Sequence variation in a nanobody against a phage gp6-like head-tail connector protein

The target is a phage gp6-like head-tail connector protein from bacteria, with the sequence: MIVTLNEAKKYLRVDHDDDDTIIRKFIRAAETLCEGTLRKAVEPVPINKVAALFAVAYLYEHRESADMDELTRMLRYILATEREVAF

The starting nanobody, numbered sequentially along its chain, is: DVQLVESGGGLVQPGGSLRLSCAASGRTDGILFWGWFRQAPGKEREFIGAIDLYFNEAYYALSEKGRFTISRDNSKNTLYLQMNSLRPEDTAVYYCAALALYVRKPKIERYWGQGTLVTVSS

Computed backbone of the complex, before any changes:
């Protein structure tokens, strides 16, 4: 896993433990989505970590109403590693 | 509603150094990437590098050869580009750019500064 529970909670601005289990689930889902986008293992470099945190935040905010096609398109935009960050 | 203002451009001799600044103001809370581009006369805009605003780590275009360093002063909400060993081919307008990512109403927004001219000449 490329982001810790503490990193995710800080990014989400969550200061309680009530959601720890679901946040861990979102971290695993985020890593899986990033691996699918990169078509390889996700290295713990800044762009990949930020992409994973964004995915966690998206899932946390939208939960069961998440649009996974939308999320995937946004992750592809962030993770274009051989060109400029989607400017 | 993000405003980016570059400064620090000017005339510099080959082999010299120059530090560019980019001050950000407005609603900066969505910015995740903050970086630099340049456009030389008659050429396409070229990505130089950026810093992610969560881990505060810089990364650079694959063509970048290590002469340029990106850093940030969070207290002044300012991004820097340190340019060393300057060459005439570095002559360009240098642009500051930011990419904002929003979660609640999912969207991606791009912001550009007006640019600052760097001329490298004897």
């Amino acid at each position: 896993m490329i982001v810790t529970l503490n990193e995710a909670k800080k990014y989400l601005r969550v200061d309680h433990d009530d959601d720890d289990t679901i946040i861990r689930k979102f971290i695993r889902a985020a890593e899986t989505l990033c691996e699918g986008t990169l078509r390889k293992a996700v290295e713990p470099v800044p762009i990949n970590k930020v992409a994973a945190l964004f995915a966690v935040a998206y899932l946390y905010e939208h939960r069961e109403s998440a649009d996974m096609d939308e999320l995937t398109r946004m992750l592809r935009y962030i993770l274009a590693t051989e060109r400029e960050v989607a400017f | 509603d993000v405003q980016l203002v570059e400064s620090g451009g000017g005339l510099v001799q080959p082999g010299g150094s120059l530090r560019l600044s980019c001050a950000a103001s407005g609603r900066t809370d969505g910015i995740l990437f903050w970086g630099w581009f340049r456009q030389a006369p008659g050429k396409e805009r070229e990505f130089i590098g950026a810093i992610d605003l969560y881990f505060n780590e810089a990364y650079y275009a694959l063509s970048e050869k290590g002469r340029f360093t990106i850093s940030r002063d969070n207290s002044k909400n300012t991004l820097y580009l340190q340019m060393n060993s300057l060459r005439p081919e570095d002559t360009a307008v240098y642009y500051c750019a930011a990419l904002a990512l929003y979660v609640r109403k999912p969207k991606i927004e791009r912001y550009w500064g007006q640019g600052t001219l760097v001329t490298v000449s004897s």

All structures and binding outcomes described here are predicted by computation, and none has been measured.

In the first round, Y54I in CDR2 is predicted to be beneficial. The binder's Tyr54 hydrogen-bonds to the target backbone at Glu7 and Tyr11 and rests against Tyr11 and Leu53. Isoleucine gives up the hydrogen bonds but keeps both nonpolar contacts and adds target Val50, suggesting that hydrophobic fit matters more here. The variant becomes the current lead.

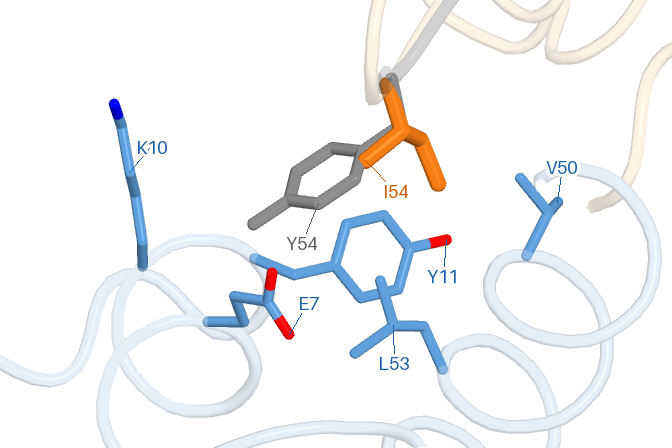
Y54I, with the old side chain in gray, the new one in orange, and target Glu7, Lys10, Tyr11, Val50 and Leu53 in blue. Dashes in these pictures mark polar contacts in a single prediction; some don't hold up in repeat predictions, and the text doesn't count them.

Next, K107Y in CDR3 scores below the current lead and is dropped. Lysine and tyrosine both only graze target Met74, so the ring adds little. The cost may lie in CDR2, which loses some contacts with target Val50 and Pro46, although other binder residues pick up Pro46.

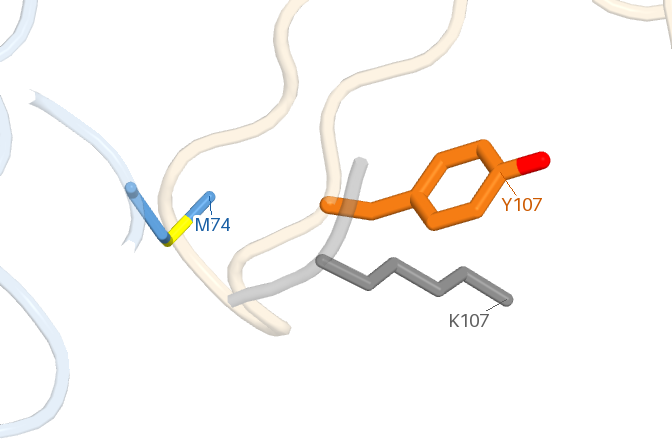
K107Y beside target Met74.

The CDR3 change Y102L is predicted to be strongly deleterious. Binder Tyr102 makes only marginal contact with target Phe54 and Met74, yet the leucine variant cannot be placed reliably on the target. The contacts do not explain so large a loss; the tyrosine may support the shape of the loop.

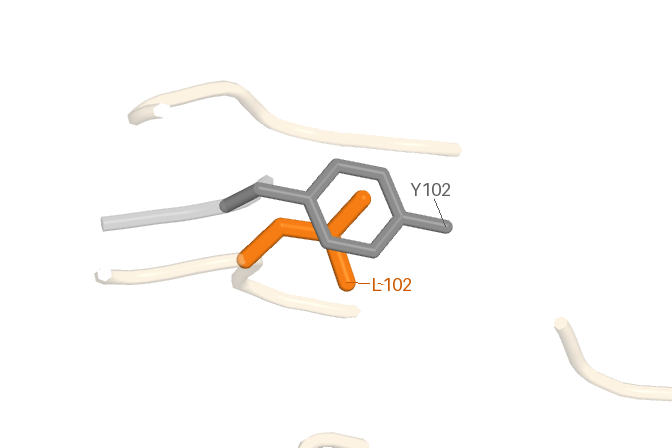
Y102L, with no target residue near enough to be drawn.

With I54A, the nanobody is predicted to bind worse. Where isoleucine meets target Tyr11, Val50 and Leu53, alanine scarcely reaches the latter two, and binder Asp52 and Phe55 also lose Val50. A methyl group is probably too small for this patch, and Ile54 stays.

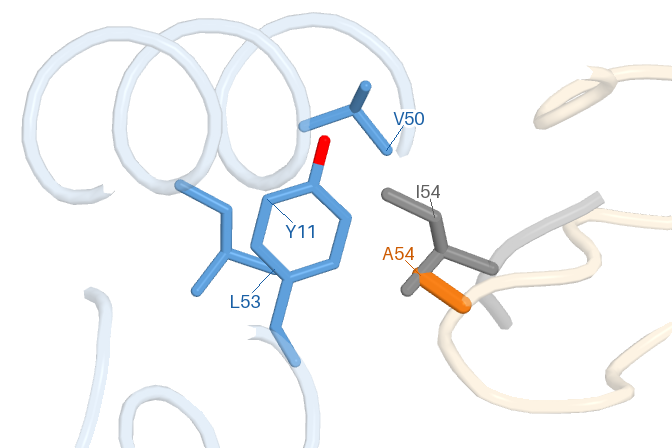
I54A with target Tyr11, Val50 and Leu53.

Round five combines Y102L with P106Y and scores far below the current lead. Binder Pro106 normally nestles among target Tyr58, His62, Glu70 and Met74, but the double variant yields no dependable complex. Because Y102L does the same alone, the effect of replacing the proline cannot be separated out.

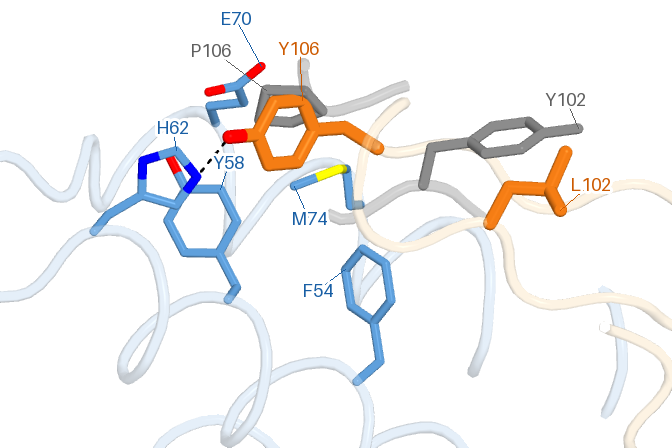
P106Y and Y102L with target Phe54, Tyr58, His62, Glu70 and Met74.

In round six, R104F in CDR3 is predicted to be severely deleterious. Binder Arg104 lies against target Glu61, its salt-bridge partner in the starting design, whereas the phenylalanine variant has no well-defined binding mode. An uncharged ring is plausibly a poor substitute for a cation beside this acidic residue.

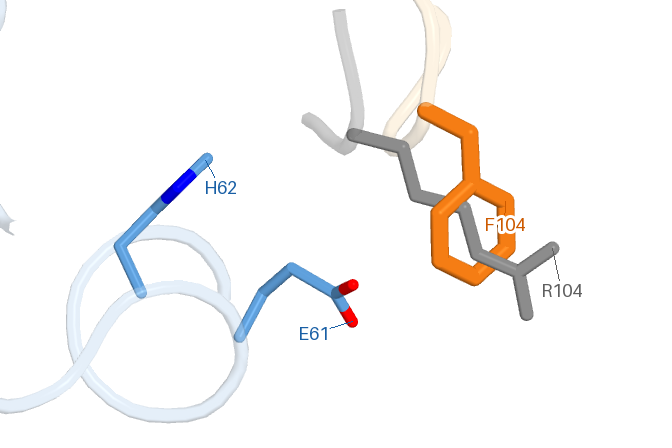
R104F laid onto the earlier design's pose, with target Glu61 and His62.

The CDR1 change W34M scores above the current lead and is carried forward alongside Y54I. Tryptophan and methionine each only brush target Phe87, so the contacts leave the gain unexplained. The smaller, more flexible side chain might be better accommodated within the nanobody itself.

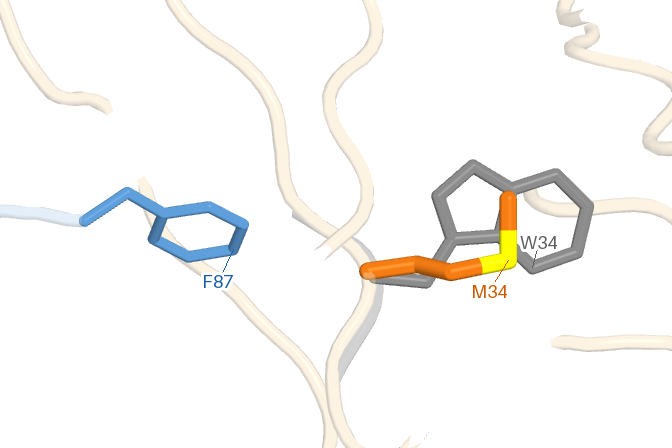
W34M near target Phe87.

R110K, in CDR3, is predicted to be neutral. Binder Arg110 hydrogen-bonds to target Tyr77 and the backbone of Phe87, and also leans on Phe87; lysine keeps only that last contact. The hydrogen bonds therefore seem to contribute little in this background. The current lead retains arginine.

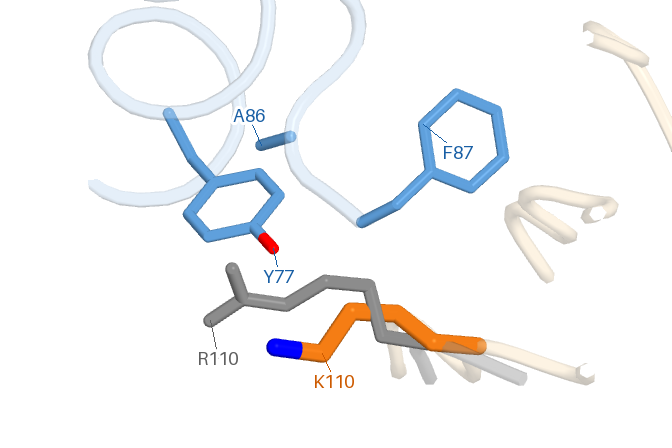
R110K with target Tyr77, Ala86 and Phe87.

The variant carrying G35L in CDR1 is predicted to bind worse and is set aside. Leucine makes real contact with target Phe87, which glycine hardly reaches, but binder Phe33 loses target Ile78. The added nonpolar bulk may disturb its neighbours enough to outweigh the contacts gained.

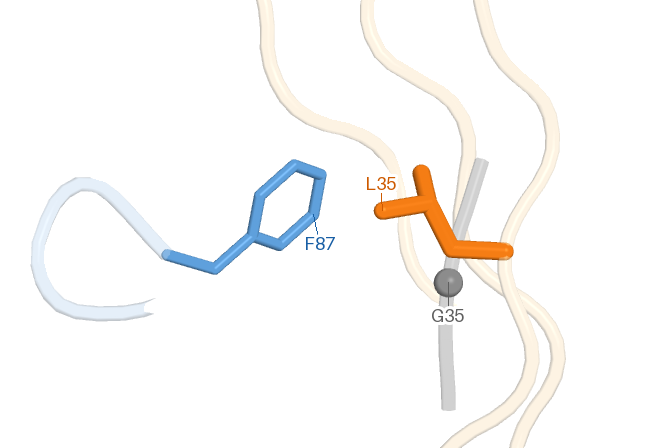
G35L beside target Phe87.

In round ten, I54M scores far below the current lead. Methionine keeps target Tyr11 but exchanges Val50 and Leu53 for Lys10, while binder Phe55 loses target Leu53 and binder Pro106 loses target His62. Taken with tyrosine and alanine, this suggests that position 54 suits a compact, branched hydrophobe that engages Val50, with both longer and shorter side chains fitting less well.

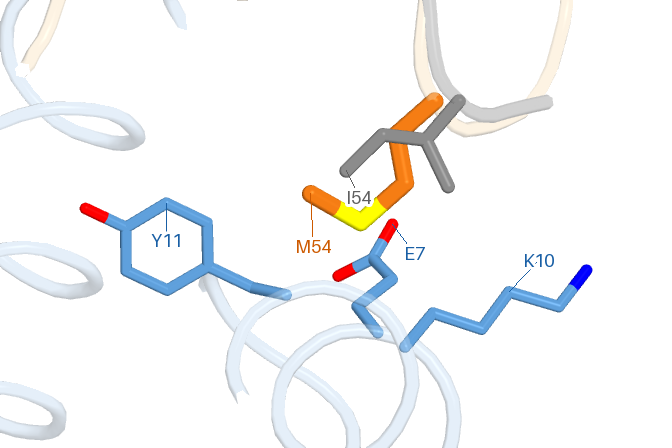
I54M with target Glu7, Lys10 and Tyr11, the old binder laid onto the new pose.

Y102D is predicted to be highly deleterious. As with leucine, the slight contacts of binder Tyr102 with target Phe54 and Met74 give way to a complex that cannot be modelled with confidence. Since hydrophobic and charged replacements fare alike, the size or aromatic ring of tyrosine may be what the loop needs.

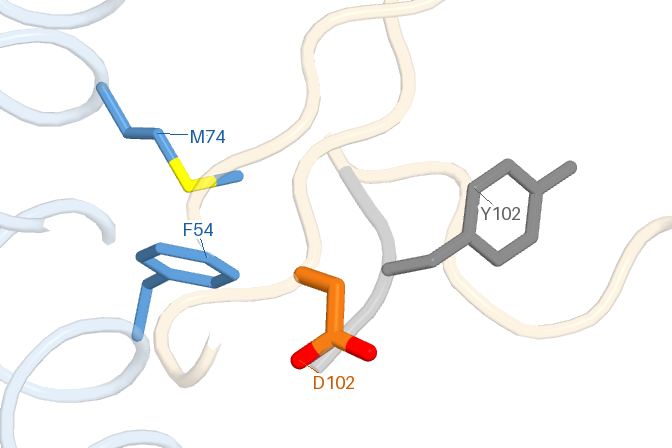
Y102D laid onto the earlier design's pose, with target Phe54 and Met74.

Pairing Y102P with R104Q gives a nanobody predicted to bind far worse. In the current lead, Arg104 forms a salt bridge with target Glu61, which neutral glutamine cannot reproduce, and proline at 102 would constrain the loop backbone. No reliable placement emerges, and either change could be responsible.

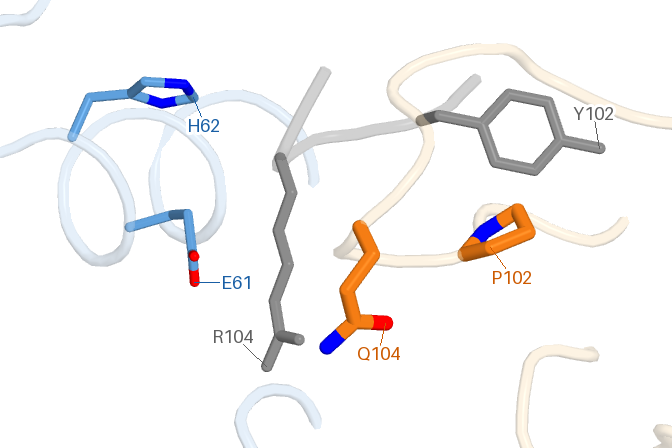
R104Q and Y102P with target Glu61 and His62.

Round thirteen introduces L32A and G35T in CDR1, and together they are predicted to be beneficial. Alanine largely gives up the contact of binder Leu32 with target Val50. Threonine replaces glycine's faint contact with target Phe87 by a hydrogen bond to Glu82, an interaction unavailable to the leucine side chain tried earlier. Binder Phe33 and Phe47 also gain target Glu82, and Phe47 adds Arg83, while binder Phe33, Ala50 and Ile54 lose target Ile78, Phe87 and Leu53, respectively. Closer engagement of the Glu82 loop may explain the gain, but neither change is tested alone. Both enter the current lead.

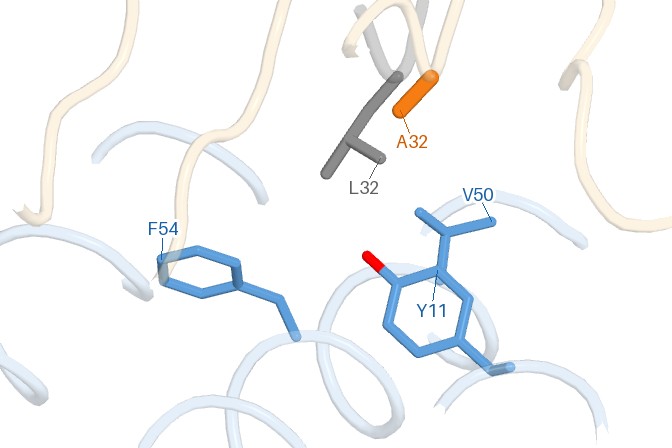
L32A with target Tyr11, Val50 and Phe54.

F33R, also in CDR1, scores far below this lead. Phenylalanine spans target Ile47, Val50 and Glu82, whereas arginine keeps only Ile47 and forms no salt bridge with the glutamate. Binder Thr35 loses its hydrogen bond, and binder Phe47 parts from target Arg83 and Glu84. A charge probably sits poorly on this partly hydrophobic surface.

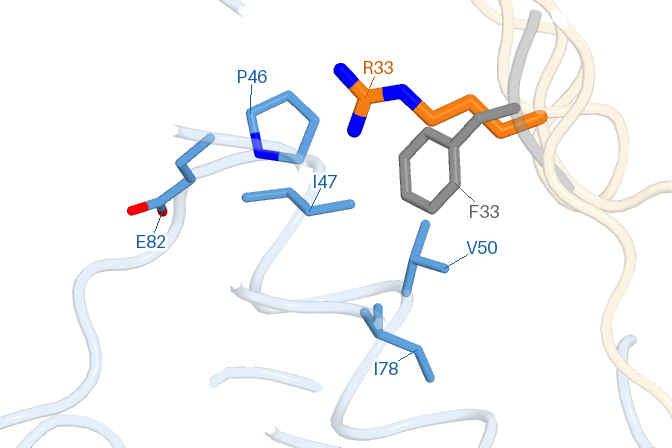
F33R with target Pro46, Ile47, Val50, Ile78 and Glu82.

In CDR3, L101H is predicted to be strongly deleterious. Binder Leu101 sits against target Phe54 and Ile78; histidine keeps Phe54 and hydrogen-bonds to target Tyr11, but loses Ile78. Binder Phe47 also comes away from target Glu82, Arg83 and Glu84. The new polar bond apparently cannot compensate for the lost packing.

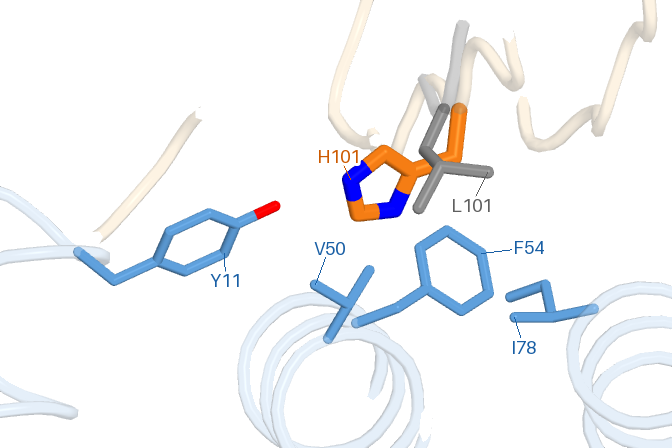
L101H with target Tyr11, Val50, Phe54 and Ile78.

With F55H in CDR2, the nanobody is predicted to bind worse. Phenylalanine lies against target Glu7, Lys49, Val50 and Leu53, all of which histidine merely skims, and binder Phe33 and Phe47 lose contacts with the target's Glu82 loop. The smaller, more polar ring seems to fill the site less well.

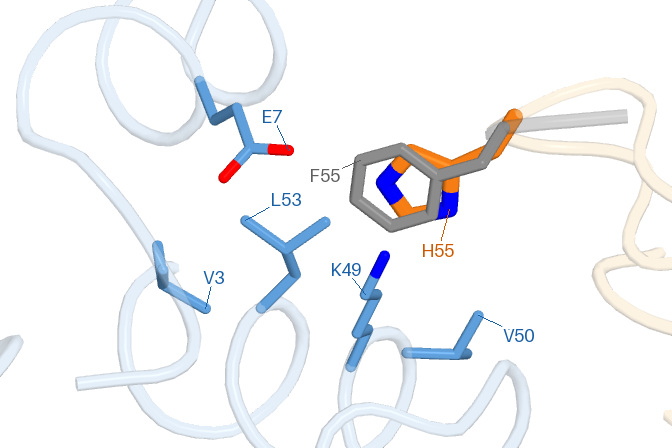
F55H with target Val3, Glu7, Lys49, Val50 and Leu53.

The best design overall carries L32A, W34M, G35T and Y54I. It is predicted to bind far better than the starting nanobody, through a confidently modelled interface, and its sequence is: DVQLVESGGGLVQPGGSLRLSCAASGRTDGIAFMTWFRQAPGKEREFIGAIDLIFNEAYYALSEKGRFTISRDNSKNTLYLQMNSLRPEDTAVYYCAALALYVRKPKIERYWGQGTLVTVSS

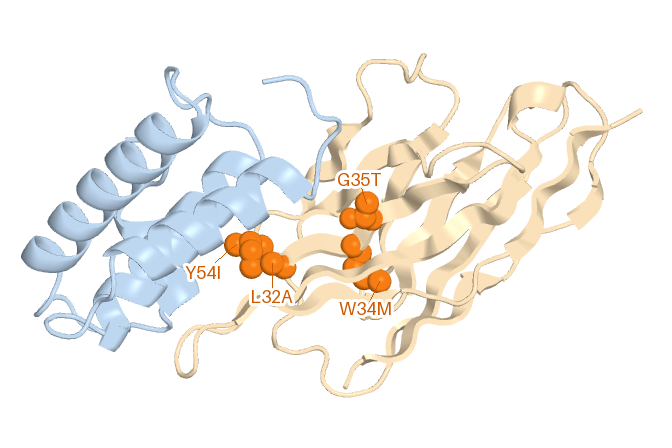
The whole final complex, with the target in pale blue, the binder in pale orange and the side chains that differ from the start as orange spheres.

The predictions favor a binder that covers the target's helices with well-fitted nonpolar side chains. Binder Phe33 meets target Ile47 and Val50, a branched Ile54 meets Tyr11 and Val50, Phe55 meets Lys49, Val50 and Leu53, and Leu101 meets Phe54 and Ile78. Binder Val103, Pro106 and Ile108 extend this cover toward target Ala57, Tyr58, Met74 and Tyr77, although none is varied alone.

At the target's acidic residues, the models favor polar partners: binder Arg104 for Glu61, and a small hydrogen-bonding Thr35, tested only with Ala32, for Glu82. Binder Phe47 and Tyr59 also engage the Glu82 loop, and Arg110 forms a salt bridge there, though lysine does about as well at 110 in an earlier lead. Binder Met34 and Tyr102 are preferred despite making little contact. The predictions argue against polar or charged replacements at binder positions 33, 55 and 101, a longer or much smaller side chain at 54, nonpolar bulk at 35, and the loss of Tyr102 or Arg104.